Mutational analysis of a minibinder against a head-to-tail adaptor

The target was a head-to-tail adaptor protein, or possibly one domain of it. The site consisted mainly of strands and loops bearing hydrophobic, polar and charged side chains.

Target sequence: MAGNLVELADLNKFNDGDPEFFLRCAEAGVRKYCGWHIAPSERVVDLRCAVGQMGVIMLPSLHVTDVEKVIVEDRELETTEYEWDAAGFINRNTVTWPRRYYWPVYGYPANRPAQVTFTHGYEDVPMDVKAVILELAAKAIELPASAASEVKGGPFQIKFGAGIGLALTSHQVDRLAGYRIQVVG

Starting minibinder, 69 residues: SPFKVRAESPGQERAKRLVEFYLRILERKGGDVEDFLAALEQLREMLSEYVNLKVVVTDDGRIVVDVFR

Predicted complex (target, then binder):
């Protein structure tokens, strides 16, 4: 049962510029921006998902290393009945597109329930992802410490402006582009 | 390979991989150029909110797909 979202100790770590605190924050932010776990390798059991358009099941991963079990509408498929791709796609071998036919847009049902057990994630964090996380954490740590270096002025010359959160620069966005899930089924 | 799929930038890599995934399935099932072109039209519609697909059939019958924003 959830209670407080933060503790007093979290505020103290924030105020003290605790490196581990800000590293975990940056990691969470990058994962949220990219839309998936990234690293390390992990096994996910019976993830609820759906068979989407054109019969594809899209997993929340760009680095799938194994697909152990696929259940569609309560029937477990044999491993010979489907193919998968490291970029997070699963399709059944029995699905074919009609030759020279065009399906009407929105004419075939989607969202048939599925469950997938798979392993995914990079064994080692990719260097571009690691670099962005470190840059974000370092900037976040610096902001609380640099508050005292603000130009002195009136009694309320305190602007903690932007920069504590996960505001990515265009350079950082470019470095993460290959690790962000942008196609949703 | 009867097709080649290219992405303009890293941000289109997943779309490129999806197109390749379907074309490989069709290739293994004995699909010809007309089957590839029909699948690409459906993929173009499916992906239309995210990317554009430029499809060219070369003189030697190979299909080249450019994926871009």
């Amino acid at each position: 049962m959830a209670g407080n979202l933060v503790e007093l100790a979290d505020l103290n770590k924030f105020n003290d510029g605790d490196p581990e605190f800000f590293l975990r924050c940056a990691e969470a932010g990058v994962r949220k921006y990219c839309g998936w776990h990234i690293a390390p390798s992990e096994r996910v059991v019976d993830l609820r998902c759906a068979v989407g358009q054109m019969g594809v099941i899209m997993l929340p991963s760009l680095h799938v290393t194994d697909v152990e079990k696929v259940i569609v509408e309560d029937r477990e498929l044999e491993t010979t009945e489907y193919e998968w791709d490291a970029a997070g796609f699963i399709n059944r071998n029995t699905v074919t597109w009609p030759r020279r036919y065009y399906w009407p847009v929105y004419g075939y049902p989607a969202n048939r329930p599925a469950q997938v057990t798979f392993t995914h994630g990079y064994e080692d964090v990719p260097m571009d992802v690691k670099a962005v996380i470190l840059e974000l954490a370092a900037k976040a740590i610096e902001l609380p410490a640099s508050a005292a270096s603000e130009v002195k002025g009136g009694p309320f010359q305190i602007k903690f402006g932007a920069g504590i959160g996960l505001a990515l620069t265009s350079h950082q966005v470019d470095r993460l582009a290959g690790y962000r899930i942008q196609v949703v089924g | 390979s009867p097709f080649k799929v290219r992405a303009e930038s890293p941000g289109q890599e997943r779309a490129k991989r999806l197109v390749e995934f379907y074309l490989r399935i069709l290739e293994r099932k004995g699909g010809d150029v007309e089957d590839f072109l029909a699948a690409l039209e459906q993929l173009r519609e499916m992906l239309s909110e995210y990317v554009n697909l430029k499809v060219v059939v070369t003189d030697d019958g190979r299909i080249v797909v450019d994926v871009f924003r």

The binder's first helix lay across target Phe89 and Asn91 and beside the acidic Glu83 and Asp85, while its second helix met target Met54. All structures and binding outcomes were predictions, with no affinity measurements behind them. Each mutant was built on, and compared with, the best design so far, termed the incumbent. Mutations always refer to the binder.

1. Mutant R14Y/L26I/A38F was predicted to bind about as well as the incumbent, which was retained. In the first helix, Tyr14 gave up the arginine's hydrogen bonds to the target backbone but still packed on target Leu62 and Phe89, and added Ile181 and Gln182. Ile26 lost the leucine's contact with target Trp97, and Phe38, in the second helix, found no steady partner. Gains and losses may have cancelled.

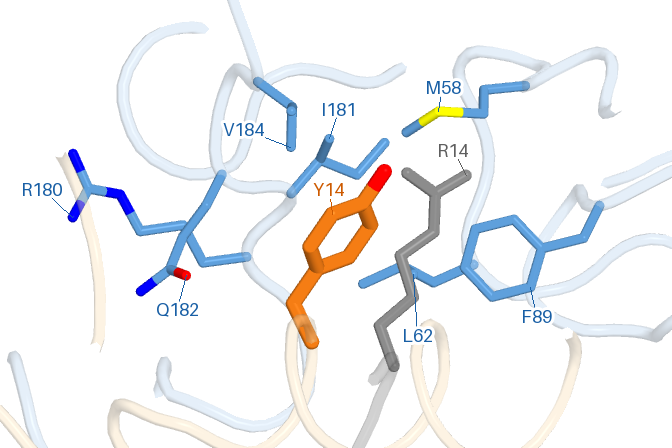
R14Y near target Leu62, Phe89, Ile181 and Gln182, with the old side chain in gray, the new one in orange and target residues in blue. Dashes in these pictures mark polar contacts in a single prediction; the description keeps to bonds found in a majority of the models.

2. With G31A/A38F/A39V, the binder held the target more firmly in the model and became the incumbent. Phe38 now packed on target Arg100 and Trp103, and Val39 on Trp97, where neither alanine had made much contact with the target. Ala31, in a loop, made no steady contact. Larger nonpolar side chains plausibly suited this tryptophan-bearing patch, although no single mutation could be credited. Binder Arg14 also gained contacts with target Gln182.

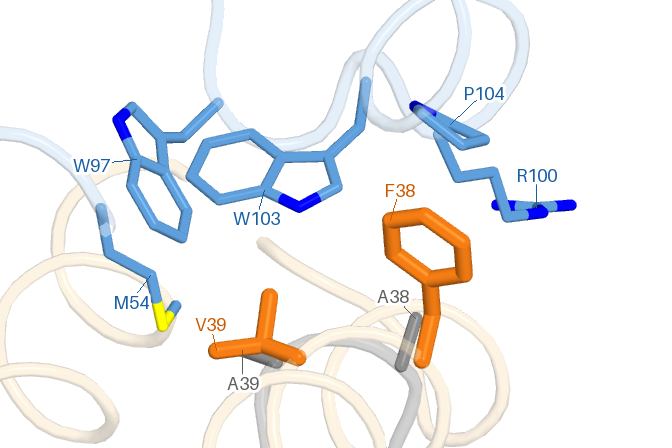
A38F and A39V with target Trp97, Arg100 and Trp103.

3. The computed outcome for R14Y alone was flat, and the incumbent stood. Tyrosine kept the arginine's packing on target Leu62, Phe89, Ile181, Gln182 and Val184 but none of its hydrogen bonds. This largely hydrophobic patch apparently accepted an aromatic ring as readily as a long, hydrogen-bonding side chain.

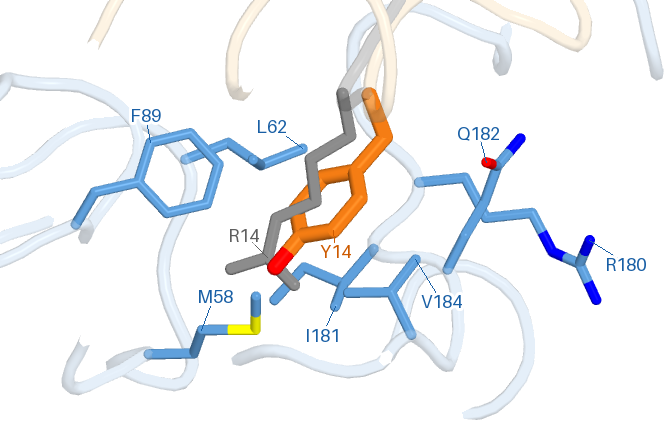
R14Y among target Leu62, Phe89, Ile181, Gln182 and Val184.

4. The predicted affinity of F21R/L26F/R28E fell far below the incumbent's. No reliable bound arrangement emerged, so new contacts could not be assigned. In the incumbent's first helix, Phe21 had packed on target residues Glu83 to Asp85 and Phe89 to Asn91, Leu26 had touched Trp97, and Arg28 had paired with Glu83. Losing the ring and placing an acid beside an acid were both plausible causes.

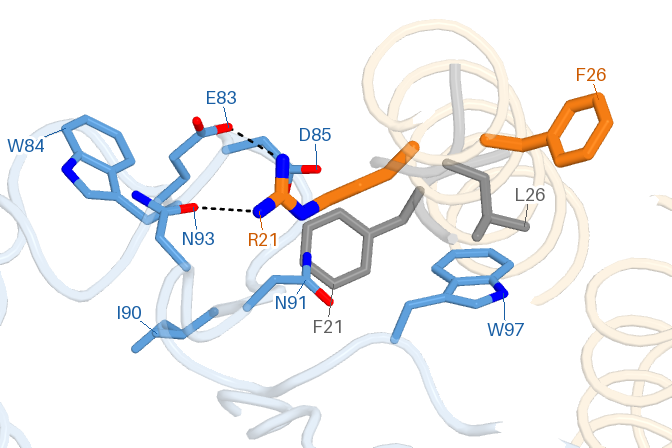
F21R and L26F with target Trp84, Ile90, Asn91 and Trp97.

5. The binder bearing R28K was expected to engage the target more tightly, and it replaced the incumbent. Lys28 preserved the salt bridge to target Glu83, and binder Ile25 began packing against that same glutamate. The smaller charged group may have allowed a closer fit, though the contacts changed too little to establish this.

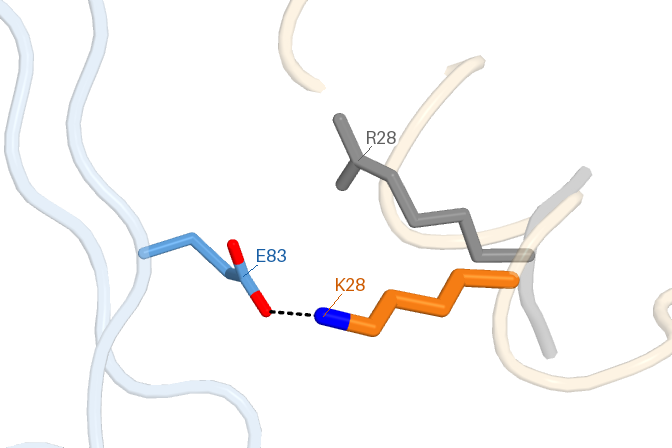
R28K beside target Glu83.

6. For F21Y, the prediction was a regression from the incumbent. Tyr21 formed hydrogen bonds to target Glu83 and Asn93 but lost the phenylalanine's packing on Trp84, Asp85, Phe89 and Ile90. The binder shifted, and its Arg14 left target Gln182. The hydroxyl seemed to draw the ring from its seat toward polar partners, a poor exchange for the lost packing.

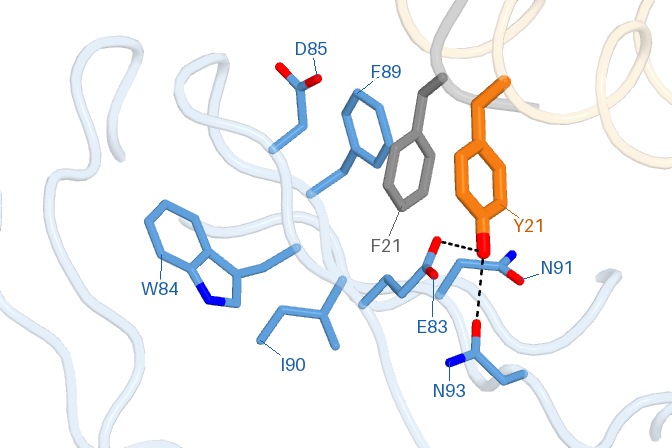
F21Y with target Glu83, Trp84, Phe89, Asn91 and Asn93.

7. Mutant L18H/Y22R/V39I behaved in the model as a severely compromised binder. In the first helix, His18 retained target Phe89 and added Val56, while Arg22 kept the tyrosine's hydrogen bonds but lost its packing on Asn91 and Trp97. Ile39 only grazed target Trp97, whereas Val39 had by now rested on Trp103. More polar side chains near Val56 and Met54 may have been costly to bury, but the three effects were not separated.

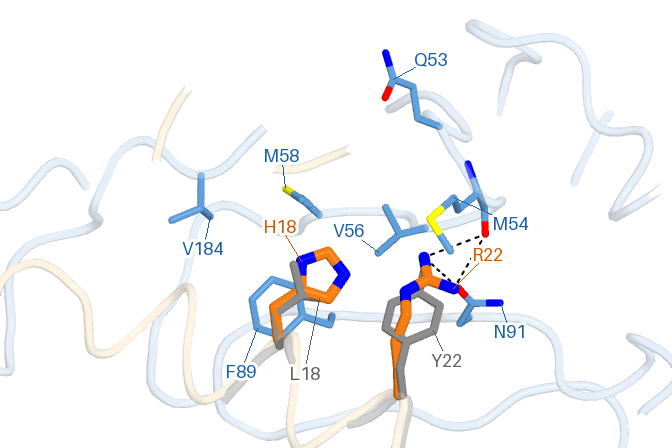
Y22R and L18H with target Met54, Val56, Phe89 and Asn91.

8. With L18V/D32E/D35E, the modelled hold on the target was much weaker. Val18 still touched target Phe89, and binder positions 32 and 35 had little or no target contact before or after. Binder Arg14 again lost target Gln182. A shorter, β-branched residue, less suited to a helix, may have seated position 18 poorly, although the contacts did not explain a loss this large.

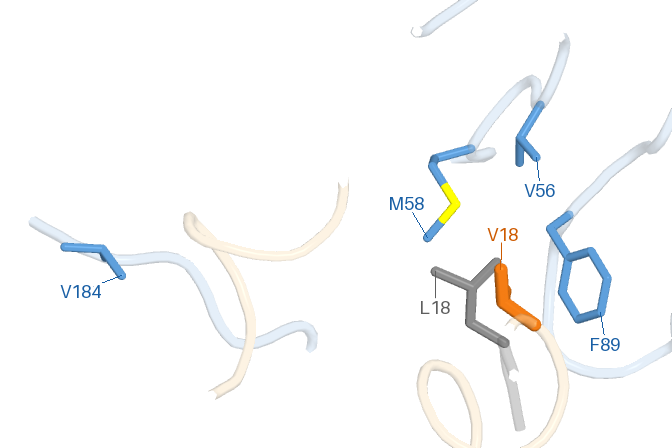
L18V near target Val56, Met58 and Phe89.

9. The computed outcome for F21K/Y22L/K29W was strongly negative. Lys21 formed a salt bridge with target Asp85 and a hydrogen bond with Asn91, but covered less of the surface beneath the former ring. Leu22 packed on target Met54 and Trp103 without the tyrosine's hydrogen bonds. Trp29 exchanged the lysine's backbone hydrogen bond at target Asn93 for packing on Trp97 and Tyr102. The binder shifted, and the new contacts evidently did not make up for the old.

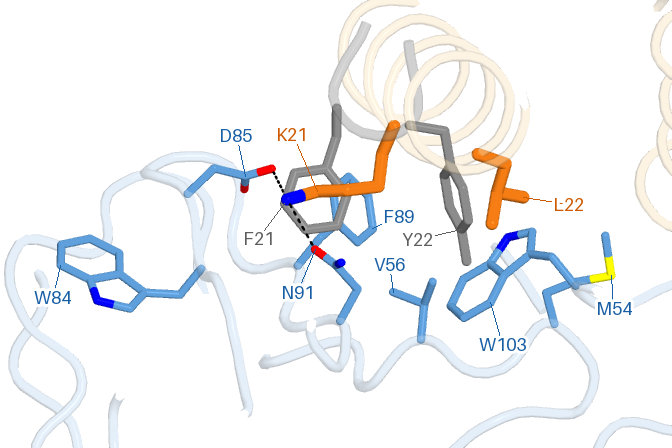
F21K and Y22L with target Met54, Asp85, Phe89, Asn91 and Trp103.

10. The predicted affinity of F36Y stayed level with that of the incumbent, which was kept. Neither ring made steady contact with the target from this second-helix position, so the added hydroxyl presumably had little to gain or disturb.

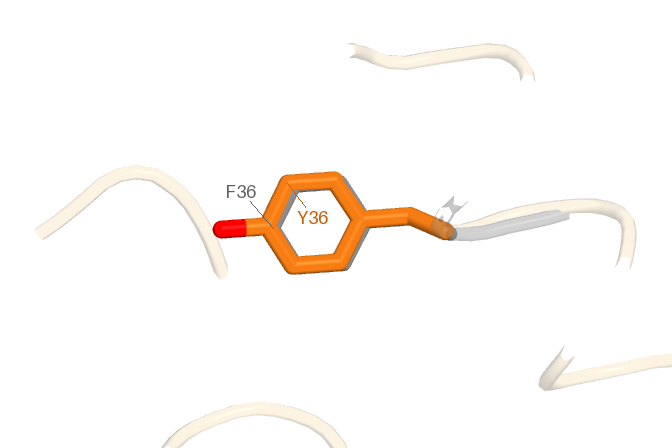
F36Y, with no target residue near enough to be drawn.

11. The binder bearing I25P/K28R/L43F was expected to engage the target far less tightly than the incumbent. Pro25 lost the isoleucine's packing on target Glu83, while Arg28 kept the salt bridge and Phe43 kept the leucine's contact with Met54. Binder Arg14 lost target Gln182. Proline lacks the amide hydrogen needed within a helix and was the likeliest culprit, although K28R also undid an earlier predicted gain.

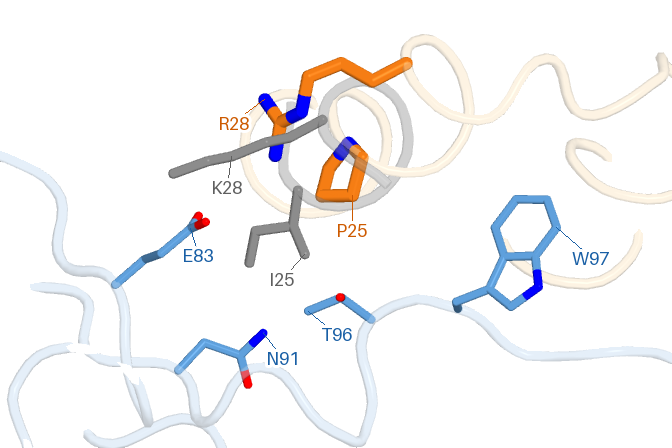
I25P and K28R with target Glu83, Asn91 and Trp97.

12. For R14Y/Y22M/E49G, the prediction was an improvement, and this mutant became the incumbent. Tyr14 again preserved the arginine's packing. Met22 gave up the tyrosine's hydrogen bonds and its contact with target Asn91 and Trp97, packing instead on Met54 and Val56, while binder Leu18 regained target Met58. Loop position 49 had no steady contact as either residue, but neighboring Tyr50 moved onto target Gln182. Because R14Y had been neutral in an earlier background, a flexible nonpolar residue at 22 or a freer loop may have supplied the gain.

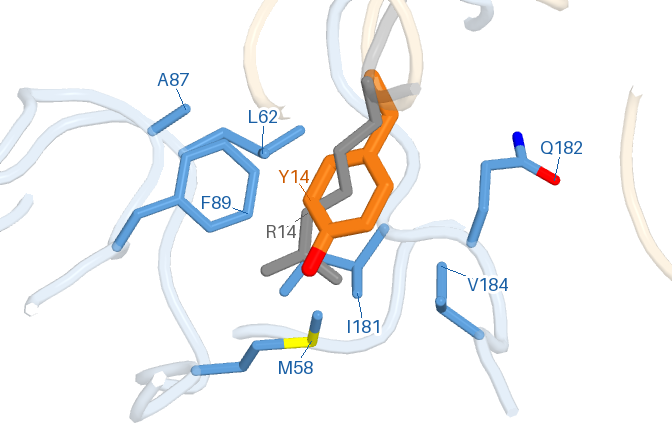
R14Y with target Leu62, Phe89, Ile181, Gln182 and Val184.

13. Mutant R24F/K28H/F38W behaved in the model as a weaker binder than the incumbent. Phe24, in the first helix, packed on target Glu83 but forfeited the arginine's salt bridge to Asp85, and His28 lost the lysine's bridge to Glu83. Trp38 kept target Trp103 but not Trp97. Removing positive charge from beside the acidic pair offered a reasonable, though unisolated, explanation.

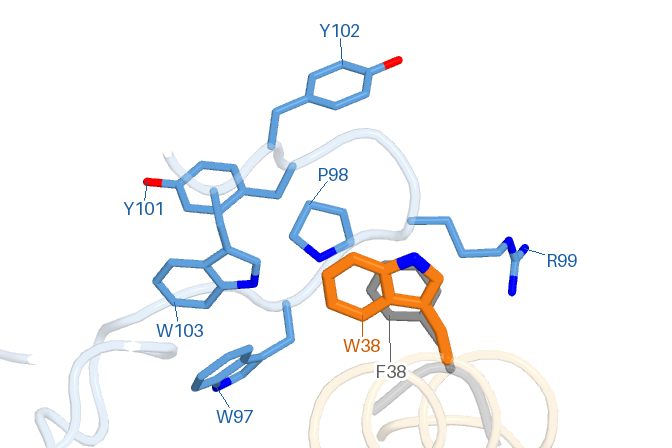
F38W near target Trp97, Tyr102 and Trp103.

14. With Y14F/L18A/F38Y, the predicted hold on the target weakened sharply, and the binder could not be placed with confidence. Previously, Tyr14 had covered the patch around target Leu62 and Ile181, Leu18 had packed on Met58 and Phe89, and Phe38 had met Trp97 and Trp103. Truncating Leu18 probably left a gap, but the hydroxyl removed at 14 or added at 38 could also have mattered.

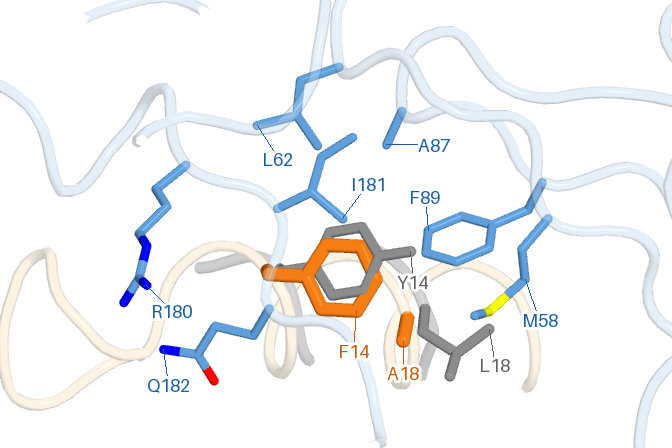
Y14F and L18A with target Met58, Leu62, Phe89 and Ile181.

15. The computed outcome for F21W was strongly negative. Trp21 retained most of the phenylalanine's partners, trading target Glu83 for Val56. Farther along the helix, however, binder Arg24 lost its salt bridge to Asp85, Ile25 its packing on Glu83, and Lys29 its hydrogen bond to Asn93. The bulkier indole appeared to push this stretch away from the target.

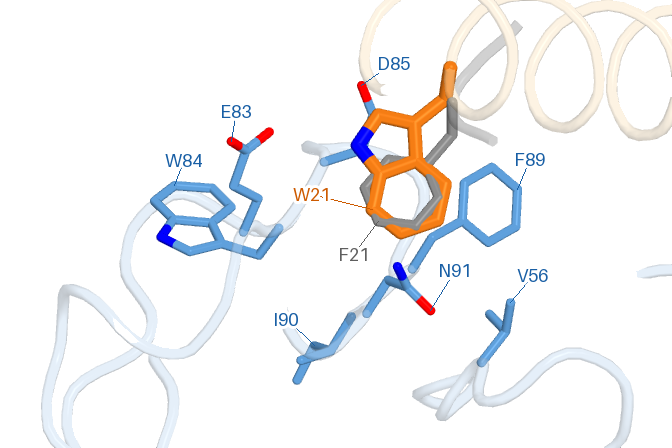
F21W with target Val56, Glu83, Trp84, Asp85, Phe89 and Asn91.

The best design overall was mutant 12, which carried R14Y, Y22M, R28K, G31A, A38F, A39V and E49G. It had a confidently modelled interface and was predicted to bind far better than the starting design.

Final sequence: SPFKVRAESPGQEYAKRLVEFMLRILEKKGADVEDFLFVLEQLREMLSGYVNLKVVVTDDGRIVVDVFR

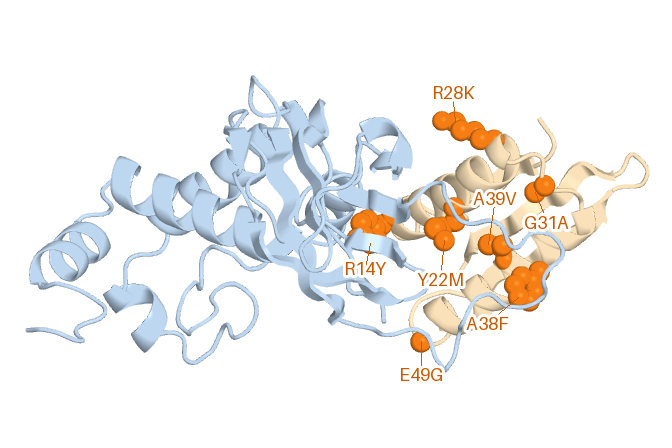
The final complex, with the target in pale blue, the binder in pale orange and side chains that differ from the start as orange spheres.

Taken together, the predictions favored a continuous hydrophobic face on the binder's first helix. Phenylalanine suited position 21, over target Trp84 and Phe89 to Asn91, where even tyrosine or tryptophan alone was detrimental. Leu18 against target Met58 and Phe89, and Met22 against Met54 and Val56, extended this face. Position 14 accepted arginine or tyrosine, both able to pack from target Leu62 to Val184. Positive side chains at binder positions 17, 24 and 28 complemented target Asp85 and Glu83, with lysine preferred to arginine at 28. On the second helix, Phe38 covered target Trp97 and Trp103, while Leu43 and Met46 met Met54.

The predictions disfavored mutants with a smaller or polar residue at 18, a charge at 21 or 22, proline at 25, or loss of positive charge at 24 and 28, although these changes were tested only in combinations. New hydrogen bonds or salt bridges at position 21 did not compensate for displaced packing.